# Varying an antibody against YabA, one side chain at a time

The surface covered by this antibody lay near the C-terminus of YabA, a replication initiation control protein from Streptococcus mutans. It comprised a loop rich in acidic and aromatic residues, a short helix and the charged tip of the chain.

Target sequence: MDKKDLFDVFDGFSQNLMETLAEAEALKKQVQDLVEQNASLRLENDKLRDRLSHFSQMEESDPSSKAISSRKENLENIYEDGFHICTFFYGQRRENNEDCAFCMELLYRE

Starting antibody Fv: VH: QVQLVQSGAEVKKPGASVKVSCKGSGYTIKYTMLHWVRQAPGQRLEWIGEIAFKPDIIRYNQKFKGRVTLTVDISASTAYMELSSLRSEDTAVYYCARLKSKDLEFDIWGQGTLVTVSS VL: DVVMTQSPLSLPVTPGEPASISCRSSQSLVHKKRGNLLNWYLQKPGQSPQLLIYGASNRASGVPDRFSGSGSGTDFTLKISRVEAEDVGVYYCMQSRRLPYTFGQGTKVEIK

Predicted structure:
């Protein structure tokens, strides 16, 4: 075995170790993101349940046109609180408080 | 940091199809619709259609219905526009653009993809 | 479809002078909750369009104060208080009130 060949094999092994370390760090970050997301989802669920309870109490007081108006106003408040109101992401917190095209369609319907 | 990056220029013959890609980054694409707009040489901009990345929502300009197909691959953060039965009149720069949903304006545009249709 | 009509189509200007571009729509662009859904874009030579004005009168982020939009309903105006060399290109109005979204013919602004 040539001395150059031996060092090339060693260099290749070192490169593989560095790549494996990079993959491990990426996976670790991914796990951290998922744990944080899970905690965020639990908080969103608690807040949403609280809002639905409040909304139900308002509906009982006026089942007519006032109830319809109160429902729309409540949806606007839910969205302003940072939550989706569209059927696709309902109850989830909006990531980075970014606007959702599907929520906006509901809020701005004429 | 918000970007829309499109695939490269294409040269096609009449009757062929072309598929242009548009990759979005730097924002939450699943909350958005991606729009397609084209501009023939020396002509005004022309809206082609829109597609959502997550919900199954697609709308087309009636002018292109039957020839254009919009698709997405959300795992790749990429939208596609396919135009079939190409004619010389379809020679244009094709853009993807993000529409801001509150005030309905195109705030971010791709760099454009030139599609040339010639015999 | 909503027809968008710009005037003038060609606008040679001297640097430092004002410029004004008109855009008219065949239908009202007023939305009950969003206001006037009229946008202005600038396409510089060899570039993608870039947003200047949205909602008829709101400057997009990073757009200089010399650009202003006005108008309501069917008649809209883009004004450039002092044209600079970097302002050359084609200006387009666009309506987003109704699908399909439609653009004006464009106004080519160039230094004379």

All structures and binding outcomes here were computed, and none was measured. Residues are numbered sequentially along each chain, without an antibody numbering scheme. Each candidate made one replacement in the baseline, the best design up to that point.

## Heavy-chain Thr28 to Asn

With Asn at heavy-chain position 28, predicted affinity came out behind the baseline. Thr had hydrogen-bonded to target Glu98 through both backbone and side chain. Asn kept the backbone bond but turned its side chain to target Glu95, apparently a poor exchange.

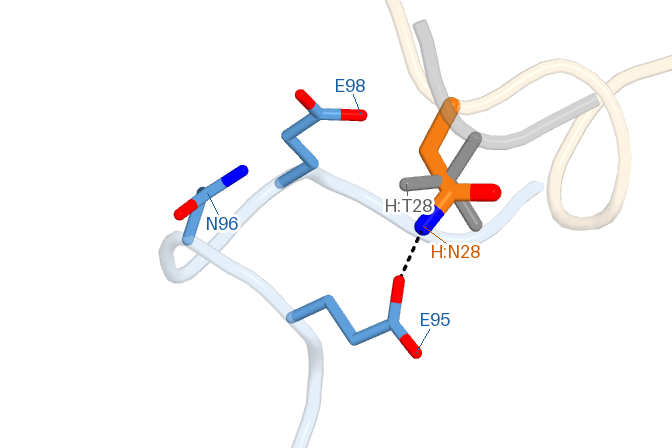
Heavy-chain Thr28 (gray) to Asn (orange), with target Glu95, Asn96 and Glu98 in blue. Each close-up shows one of several predicted models, with close polar atoms joined by dashes; some don't hold up in repeat predictions, and the text doesn't count them.

## Heavy-chain Met33 to Tyr

Replacing heavy-chain Met33 with Tyr gave a complex predicted to bind more tightly, and this became the baseline. Met had rested against target Phe102. Tyr also reached target Ala101 and Glu105, hydrogen-bonding to the latter. A ring tipped with a hydroxyl plausibly suited this partly oily, partly acidic patch.

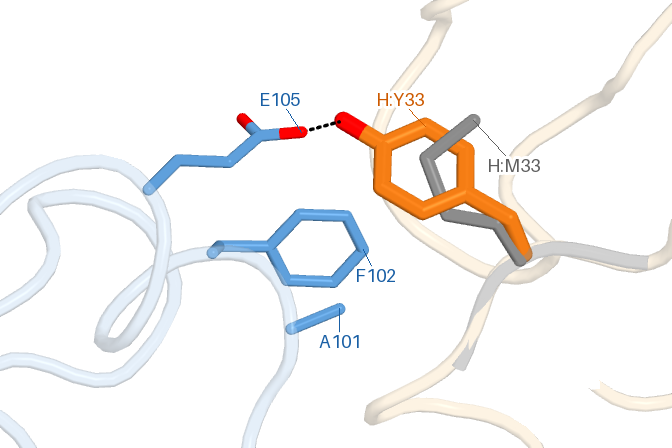
Heavy-chain Met33 to Tyr beside target Ala101, Phe102 and Glu105, with the old binder overlaid on the new pose.

## Heavy-chain Thr32 to Tyr

For heavy-chain Thr32 to Tyr, the binding prediction improved slightly, and the replacement was kept. Thr had only grazed target Ala101 and Phe102. The longer Tyr hydrogen-bonded to target Glu98, which may have offered a small benefit.

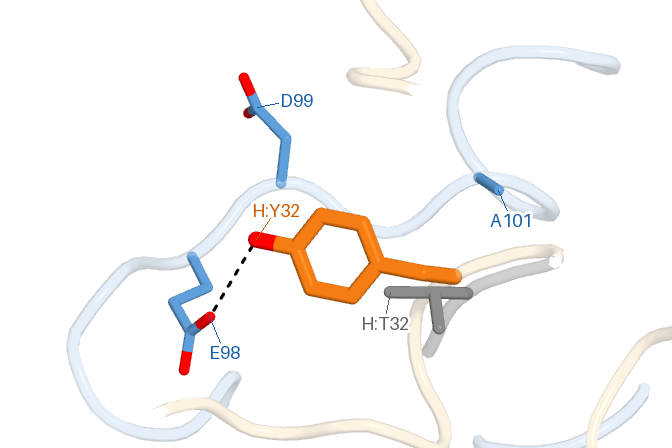
Heavy-chain Thr32 to Tyr, with target Glu98, Asp99 and Ala101.

## Heavy-chain Asp56 to Ser

Expected affinity was essentially unaltered by heavy-chain Asp56 to Ser, so Asp stayed. Neither residue made lasting contact with YabA, probably leaving the charge little to contribute.

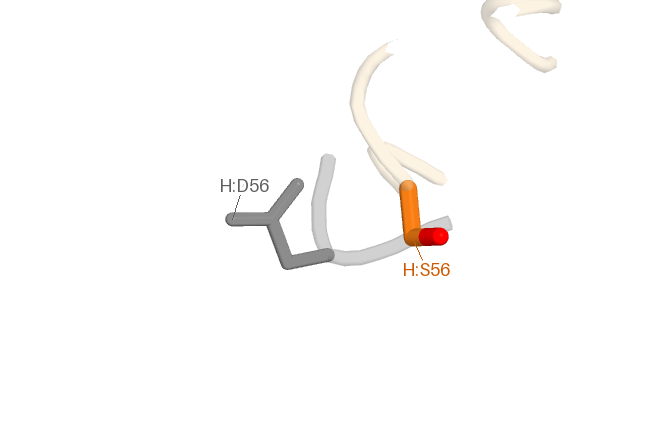
Heavy-chain Asp56 to Ser, with no target residue near enough to show.

## Light-chain Lys32 to Ser

Set against the baseline, light-chain Lys32 to Ser came out slightly ahead in computed affinity and was carried forward. The backbone hydrogen bond to target Glu110 remained, and Ser added one from its side chain. A short hydroxyl may have met this acid more readily than a long, flexible Lys.

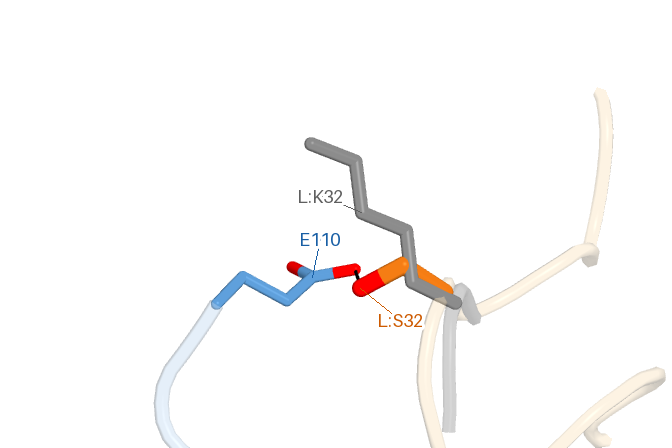
Light-chain Lys32 to Ser, with target Glu110.

## Heavy-chain Tyr27 to His

The complex with His at heavy-chain position 27 was predicted to bind far less tightly. Tyr had merely brushed target Glu98, whereas His hydrogen-bonded to target Glu95 and Asn96. However, heavy-chain Thr28 lost its hydrogen bonds to target Glu98, and heavy-chain Lys30 left target Phe89. Tyr may have been holding this antibody loop in shape.

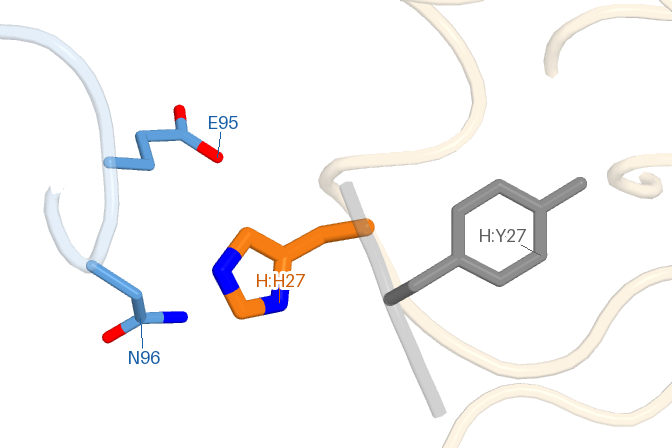
Heavy-chain Tyr27 to His near target Glu95 and Asn96, with the old binder overlaid on the new pose.

## Heavy-chain Pro55 to Asn

Heavy-chain Pro55 to Asn left the binding prediction about unchanged and was not kept. Pro had touched target Phe88 and Phe102, while Asn touched only the former. Heavy-chain Lys54 picked up the contact with target Phe102, perhaps compensating.

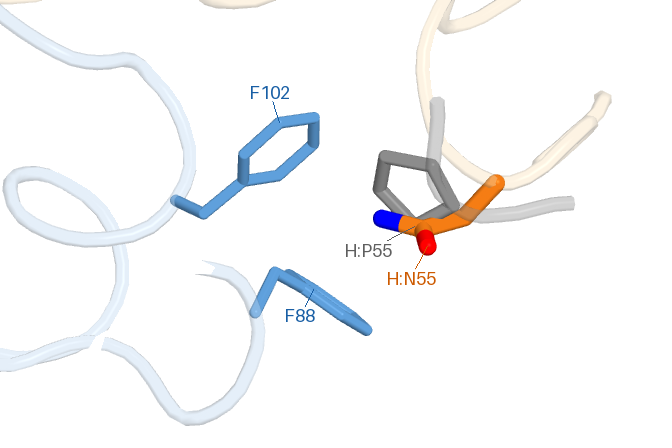
Heavy-chain Pro55 to Asn, with target Phe88 and Phe102.

## Light-chain Arg97 to Asn

Light-chain Arg97 to Asn fell in the same predicted affinity class as the baseline, which stood. The salt bridge to target Glu110 vanished, and Asn found no stable partner. Either that bridge mattered little or new contacts offset it, including one between heavy-chain Lys54 and target Asp8.

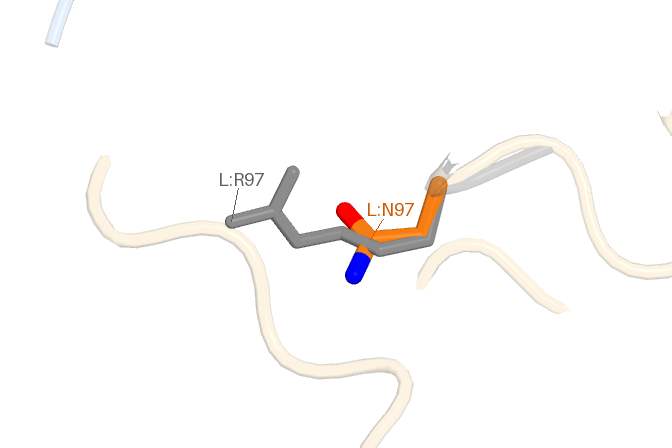
Light-chain Arg97 to Asn, with the old binder overlaid on the new pose and no target residue close enough to draw.

## Heavy-chain Thr28 to Asn on the updated baseline

In this background, heavy-chain Thr28 to Asn came out about even in modelled affinity, and Thr stayed. Asn now preserved both the backbone and side-chain bonds to target Glu98 while bonding to the backbone of target Glu95. Keeping that grip may explain why the earlier penalty disappeared.

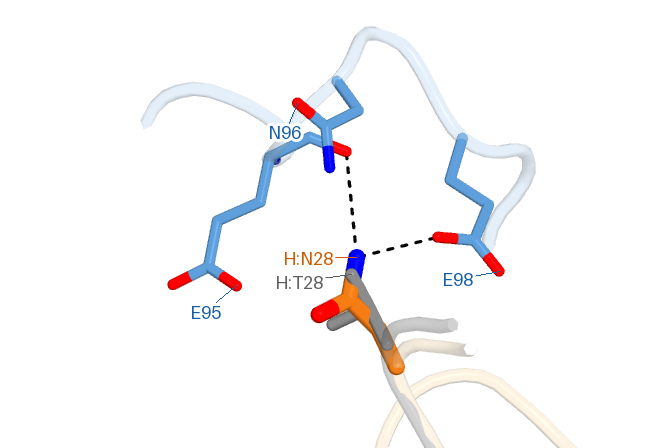
Heavy-chain Thr28 to Asn, with target Glu95, Asn96 and Glu98.

## Heavy-chain Ile57 to Phe

With Phe replacing heavy-chain Ile57, the complex was expected to bind about as tightly as the baseline, so Ile remained. Both lay against target Phe88 and Phe102, suggesting that either hydrophobic shape could cover these rings.

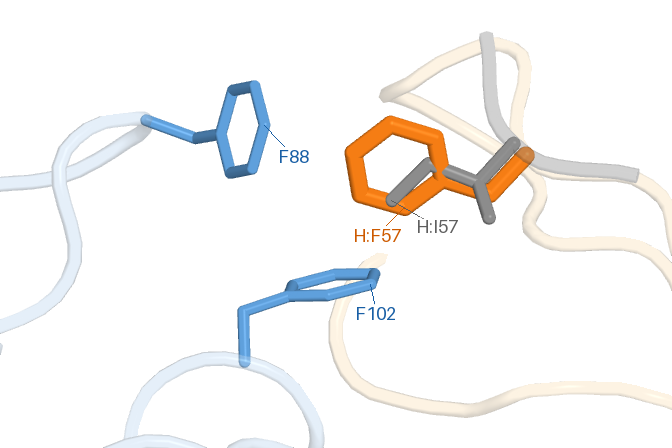
Heavy-chain Ile57 to Phe, with target Phe88 and Phe102.

## Heavy-chain Tyr27 to Arg

For heavy-chain Tyr27 to Arg, predicted binding weakened sharply. Where Tyr had scarcely met YabA, Arg formed a salt bridge with target Glu95. Yet heavy-chain Thr28 again lost its hydrogen bonds to target Glu98. As with His, a new polar contact seemed to come at the expense of the loop's arrangement.

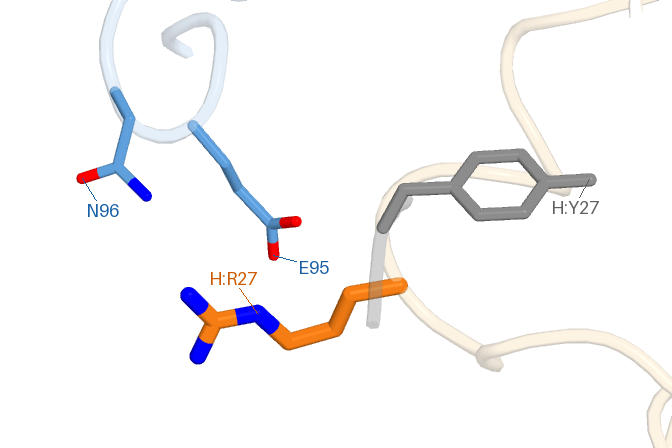
Heavy-chain Tyr27 to Arg near target Glu95 and Asn96, with the old binder overlaid on the new pose.

## Heavy-chain Tyr31 to Leu

Computed affinity was compromised by heavy-chain Tyr31 to Leu. Tyr had nestled among target His84, Phe89, Glu95, Glu98 and Cys100, hydrogen-bonding to that histidine and the backbone of target Glu95. Leu retained only the packing against target Glu98 and Cys100 and a backbone bond to target Ala101. It probably lacked the reach and polarity this pocket needed.

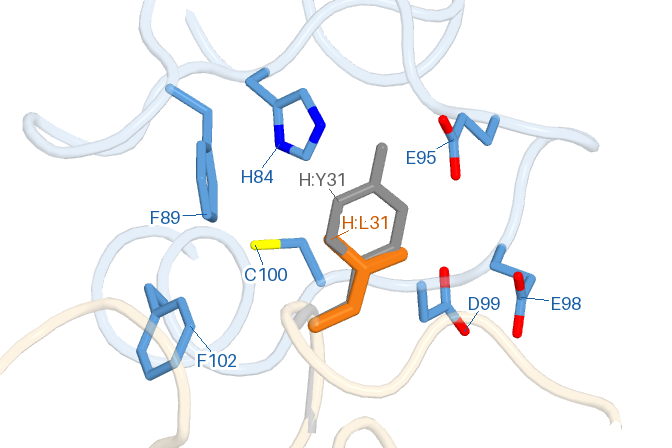
Heavy-chain Tyr31 to Leu, with target residues including His84, Phe89, Glu95, Glu98 and Cys100.

## Heavy-chain Tyr32 to Thr

Returning heavy-chain Tyr32 to Thr left predicted affinity roughly level with the baseline. The hydrogen bond to target Glu98 gave way to glancing contact with target Ala101 and Phe102. Tyr stayed, but its earlier advantage looked marginal.

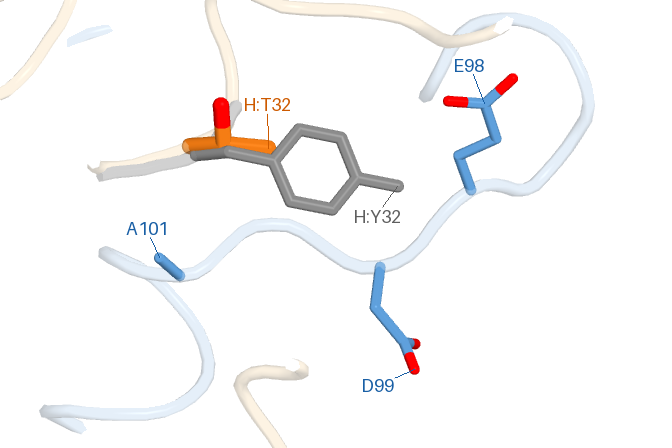
Heavy-chain Tyr32 to Thr, with target Glu98, Asp99 and Ala101.

## Heavy-chain Ser101 to Arg

The modelled complex bound less tightly after heavy-chain Ser101 became Arg. Arg kept Ser's contacts with target Ala101 and Met104 and added a salt bridge to target Glu105. Meanwhile, heavy-chain Tyr32 lost its bond to target Glu98, and heavy-chain Pro55 left target Phe88 and Phe102. The extra bulk may have unsettled the wider fit.

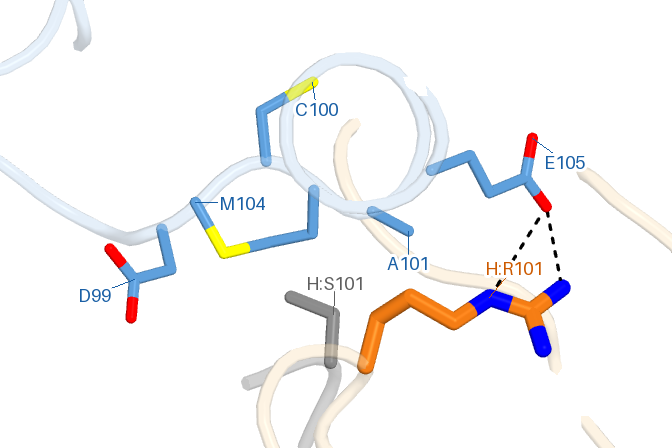
Heavy-chain Ser101 to Arg, with target residues including Ala101, Met104 and Glu105.

## Heavy-chain Lys102 to Ile

With heavy-chain Lys102 changed to Ile, the prediction was for weaker binding. Both side chains leaned on target Met104 and Tyr108, so the contacts did not explain the decline.

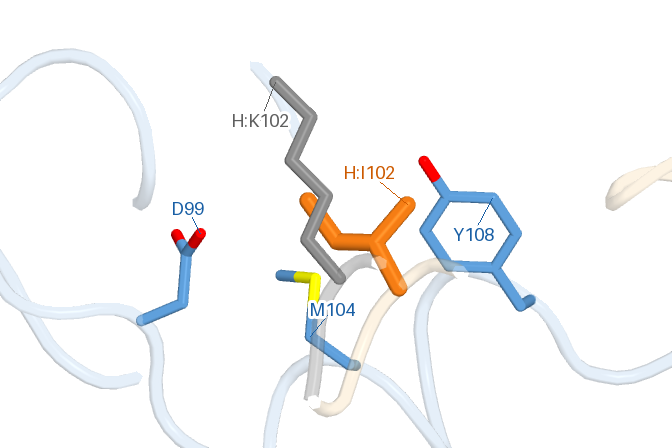
Heavy-chain Lys102 to Ile, with target Asp99, Met104 and Tyr108.

## Heavy-chain Tyr33 to Trp

Heavy-chain Tyr33 to Trp landed in a lower class of expected affinity. Trp still touched target Phe102 and hydrogen-bonded to target Glu105, but lost Tyr's packing against target Ala101 and Glu105. Met had lacked that packing too, suggesting that fit mattered more than size.

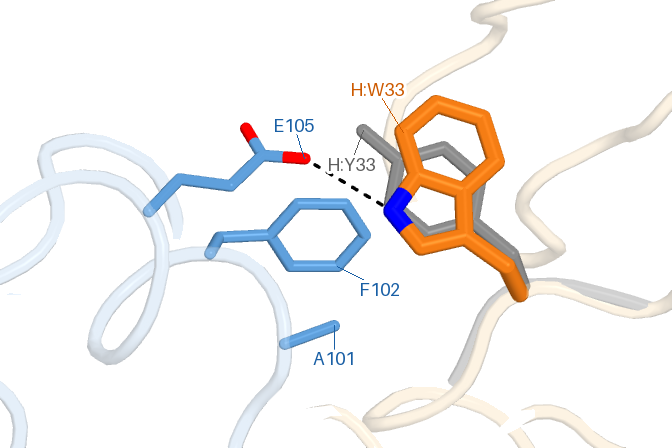
Heavy-chain Tyr33 to Trp, with target Ala101, Phe102 and Glu105.

## Heavy-chain Tyr32 to Arg

The predicted affinity of heavy-chain Tyr32 to Arg trailed the baseline. Arg lost the hydrogen bond to target Glu98 and only skimmed the surface, forming no salt bridge. Since Thr had managed without that bond, the cost may have come from neighbours: heavy-chain Thr28 and Tyr31 lost packing against target Glu95 and Glu98, respectively.

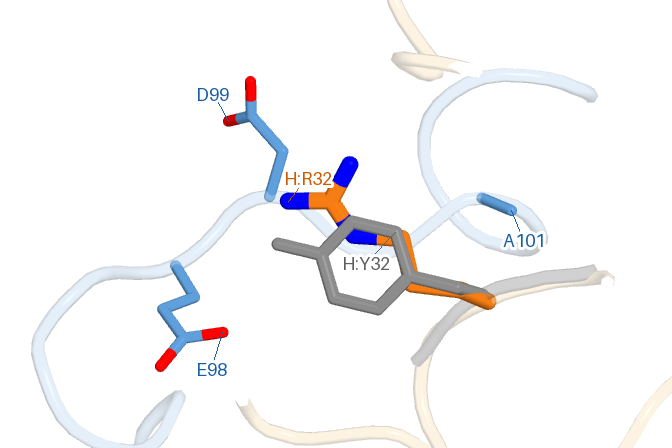
Heavy-chain Tyr32 to Arg, with target Glu98, Asp99 and Ala101.

## Heavy-chain Ala52 to Leu

Changing heavy-chain Ala52 to Leu gave a complex computed to bind less tightly. Leu kept Ala's contact with target Phe102 and added target Ala101, but heavy-chain Tyr33 and Pro55 both lost touch with that phenylalanine. The larger side chain probably crowded them away.

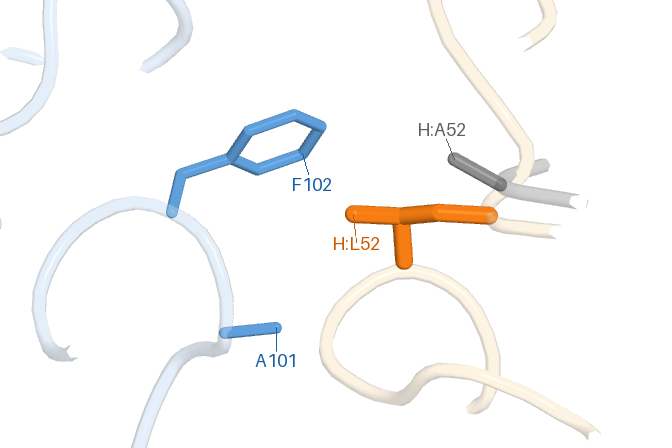
Heavy-chain Ala52 to Leu, with target Ala101 and Phe102.

## Heavy-chain Ile58 to Thr

For heavy-chain Ile58 to Thr, predicted binding was essentially unchanged, and the baseline stood. Neither residue engaged YabA consistently, in keeping with a neutral result.

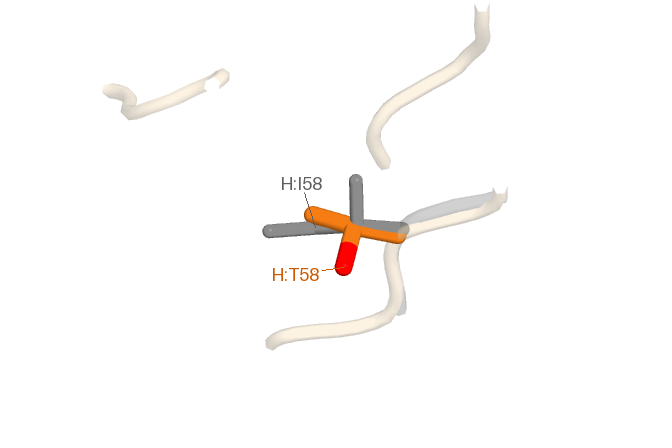
Heavy-chain Ile58 to Thr, with no target residue near enough to show.

## What the predictions favored against YabA

The best design combined heavy-chain Met33 to Tyr, heavy-chain Thr32 to Tyr and light-chain Lys32 to Ser. It ranked far above the start in predicted binding, with moderate confidence in its modelled interface.

Its sequence: VH: QVQLVQSGAEVKKPGASVKVSCKGSGYTIKYYYLHWVRQAPGQRLEWIGEIAFKPDIIRYNQKFKGRVTLTVDISASTAYMELSSLRSEDTAVYYCARLKSKDLEFDIWGQGTLVTVSS VL: DVVMTQSPLSLPVTPGEPASISCRSSQSLVHSKRGNLLNWYLQKPGQSPQLLIYGASNRASGVPDRFSGSGSGTDFTLKISRVEAEDVGVYYCMQSRRLPYTFGQGTKVEIK

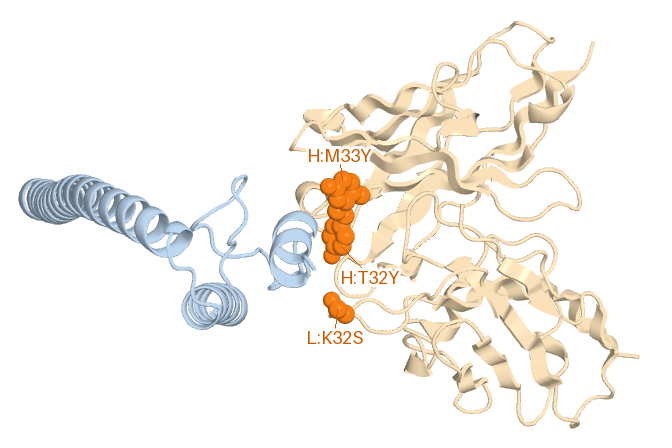
The whole complex, with YabA in pale blue, the antibody in pale orange and the replaced side chains as orange spheres.

Much of the interface rested on the first heavy-chain binding loop. The predictions favored heavy-chain Tyr31 beside target His84 and Phe89, heavy-chain Tyr33 across target Ala101, Phe102 and Glu105, and a small polar residue at heavy-chain position 28 bonded to target Glu98. They strongly preferred heavy-chain Tyr27 to His or Arg, probably as structural support, while heavy-chain Tyr32 had at most a slight edge over Thr.

Elsewhere on the heavy chain, they favored small residues at positions 52 and 101, Lys over Ile at 102, and either Ile or Phe at 57. Light-chain Ser32 was mildly preferred beside target Glu110.

The changes to avoid were those that gained a contact while disturbing established ones. Even on this acidic surface, every Arg introduced lowered predicted affinity, whether or not it formed a salt bridge.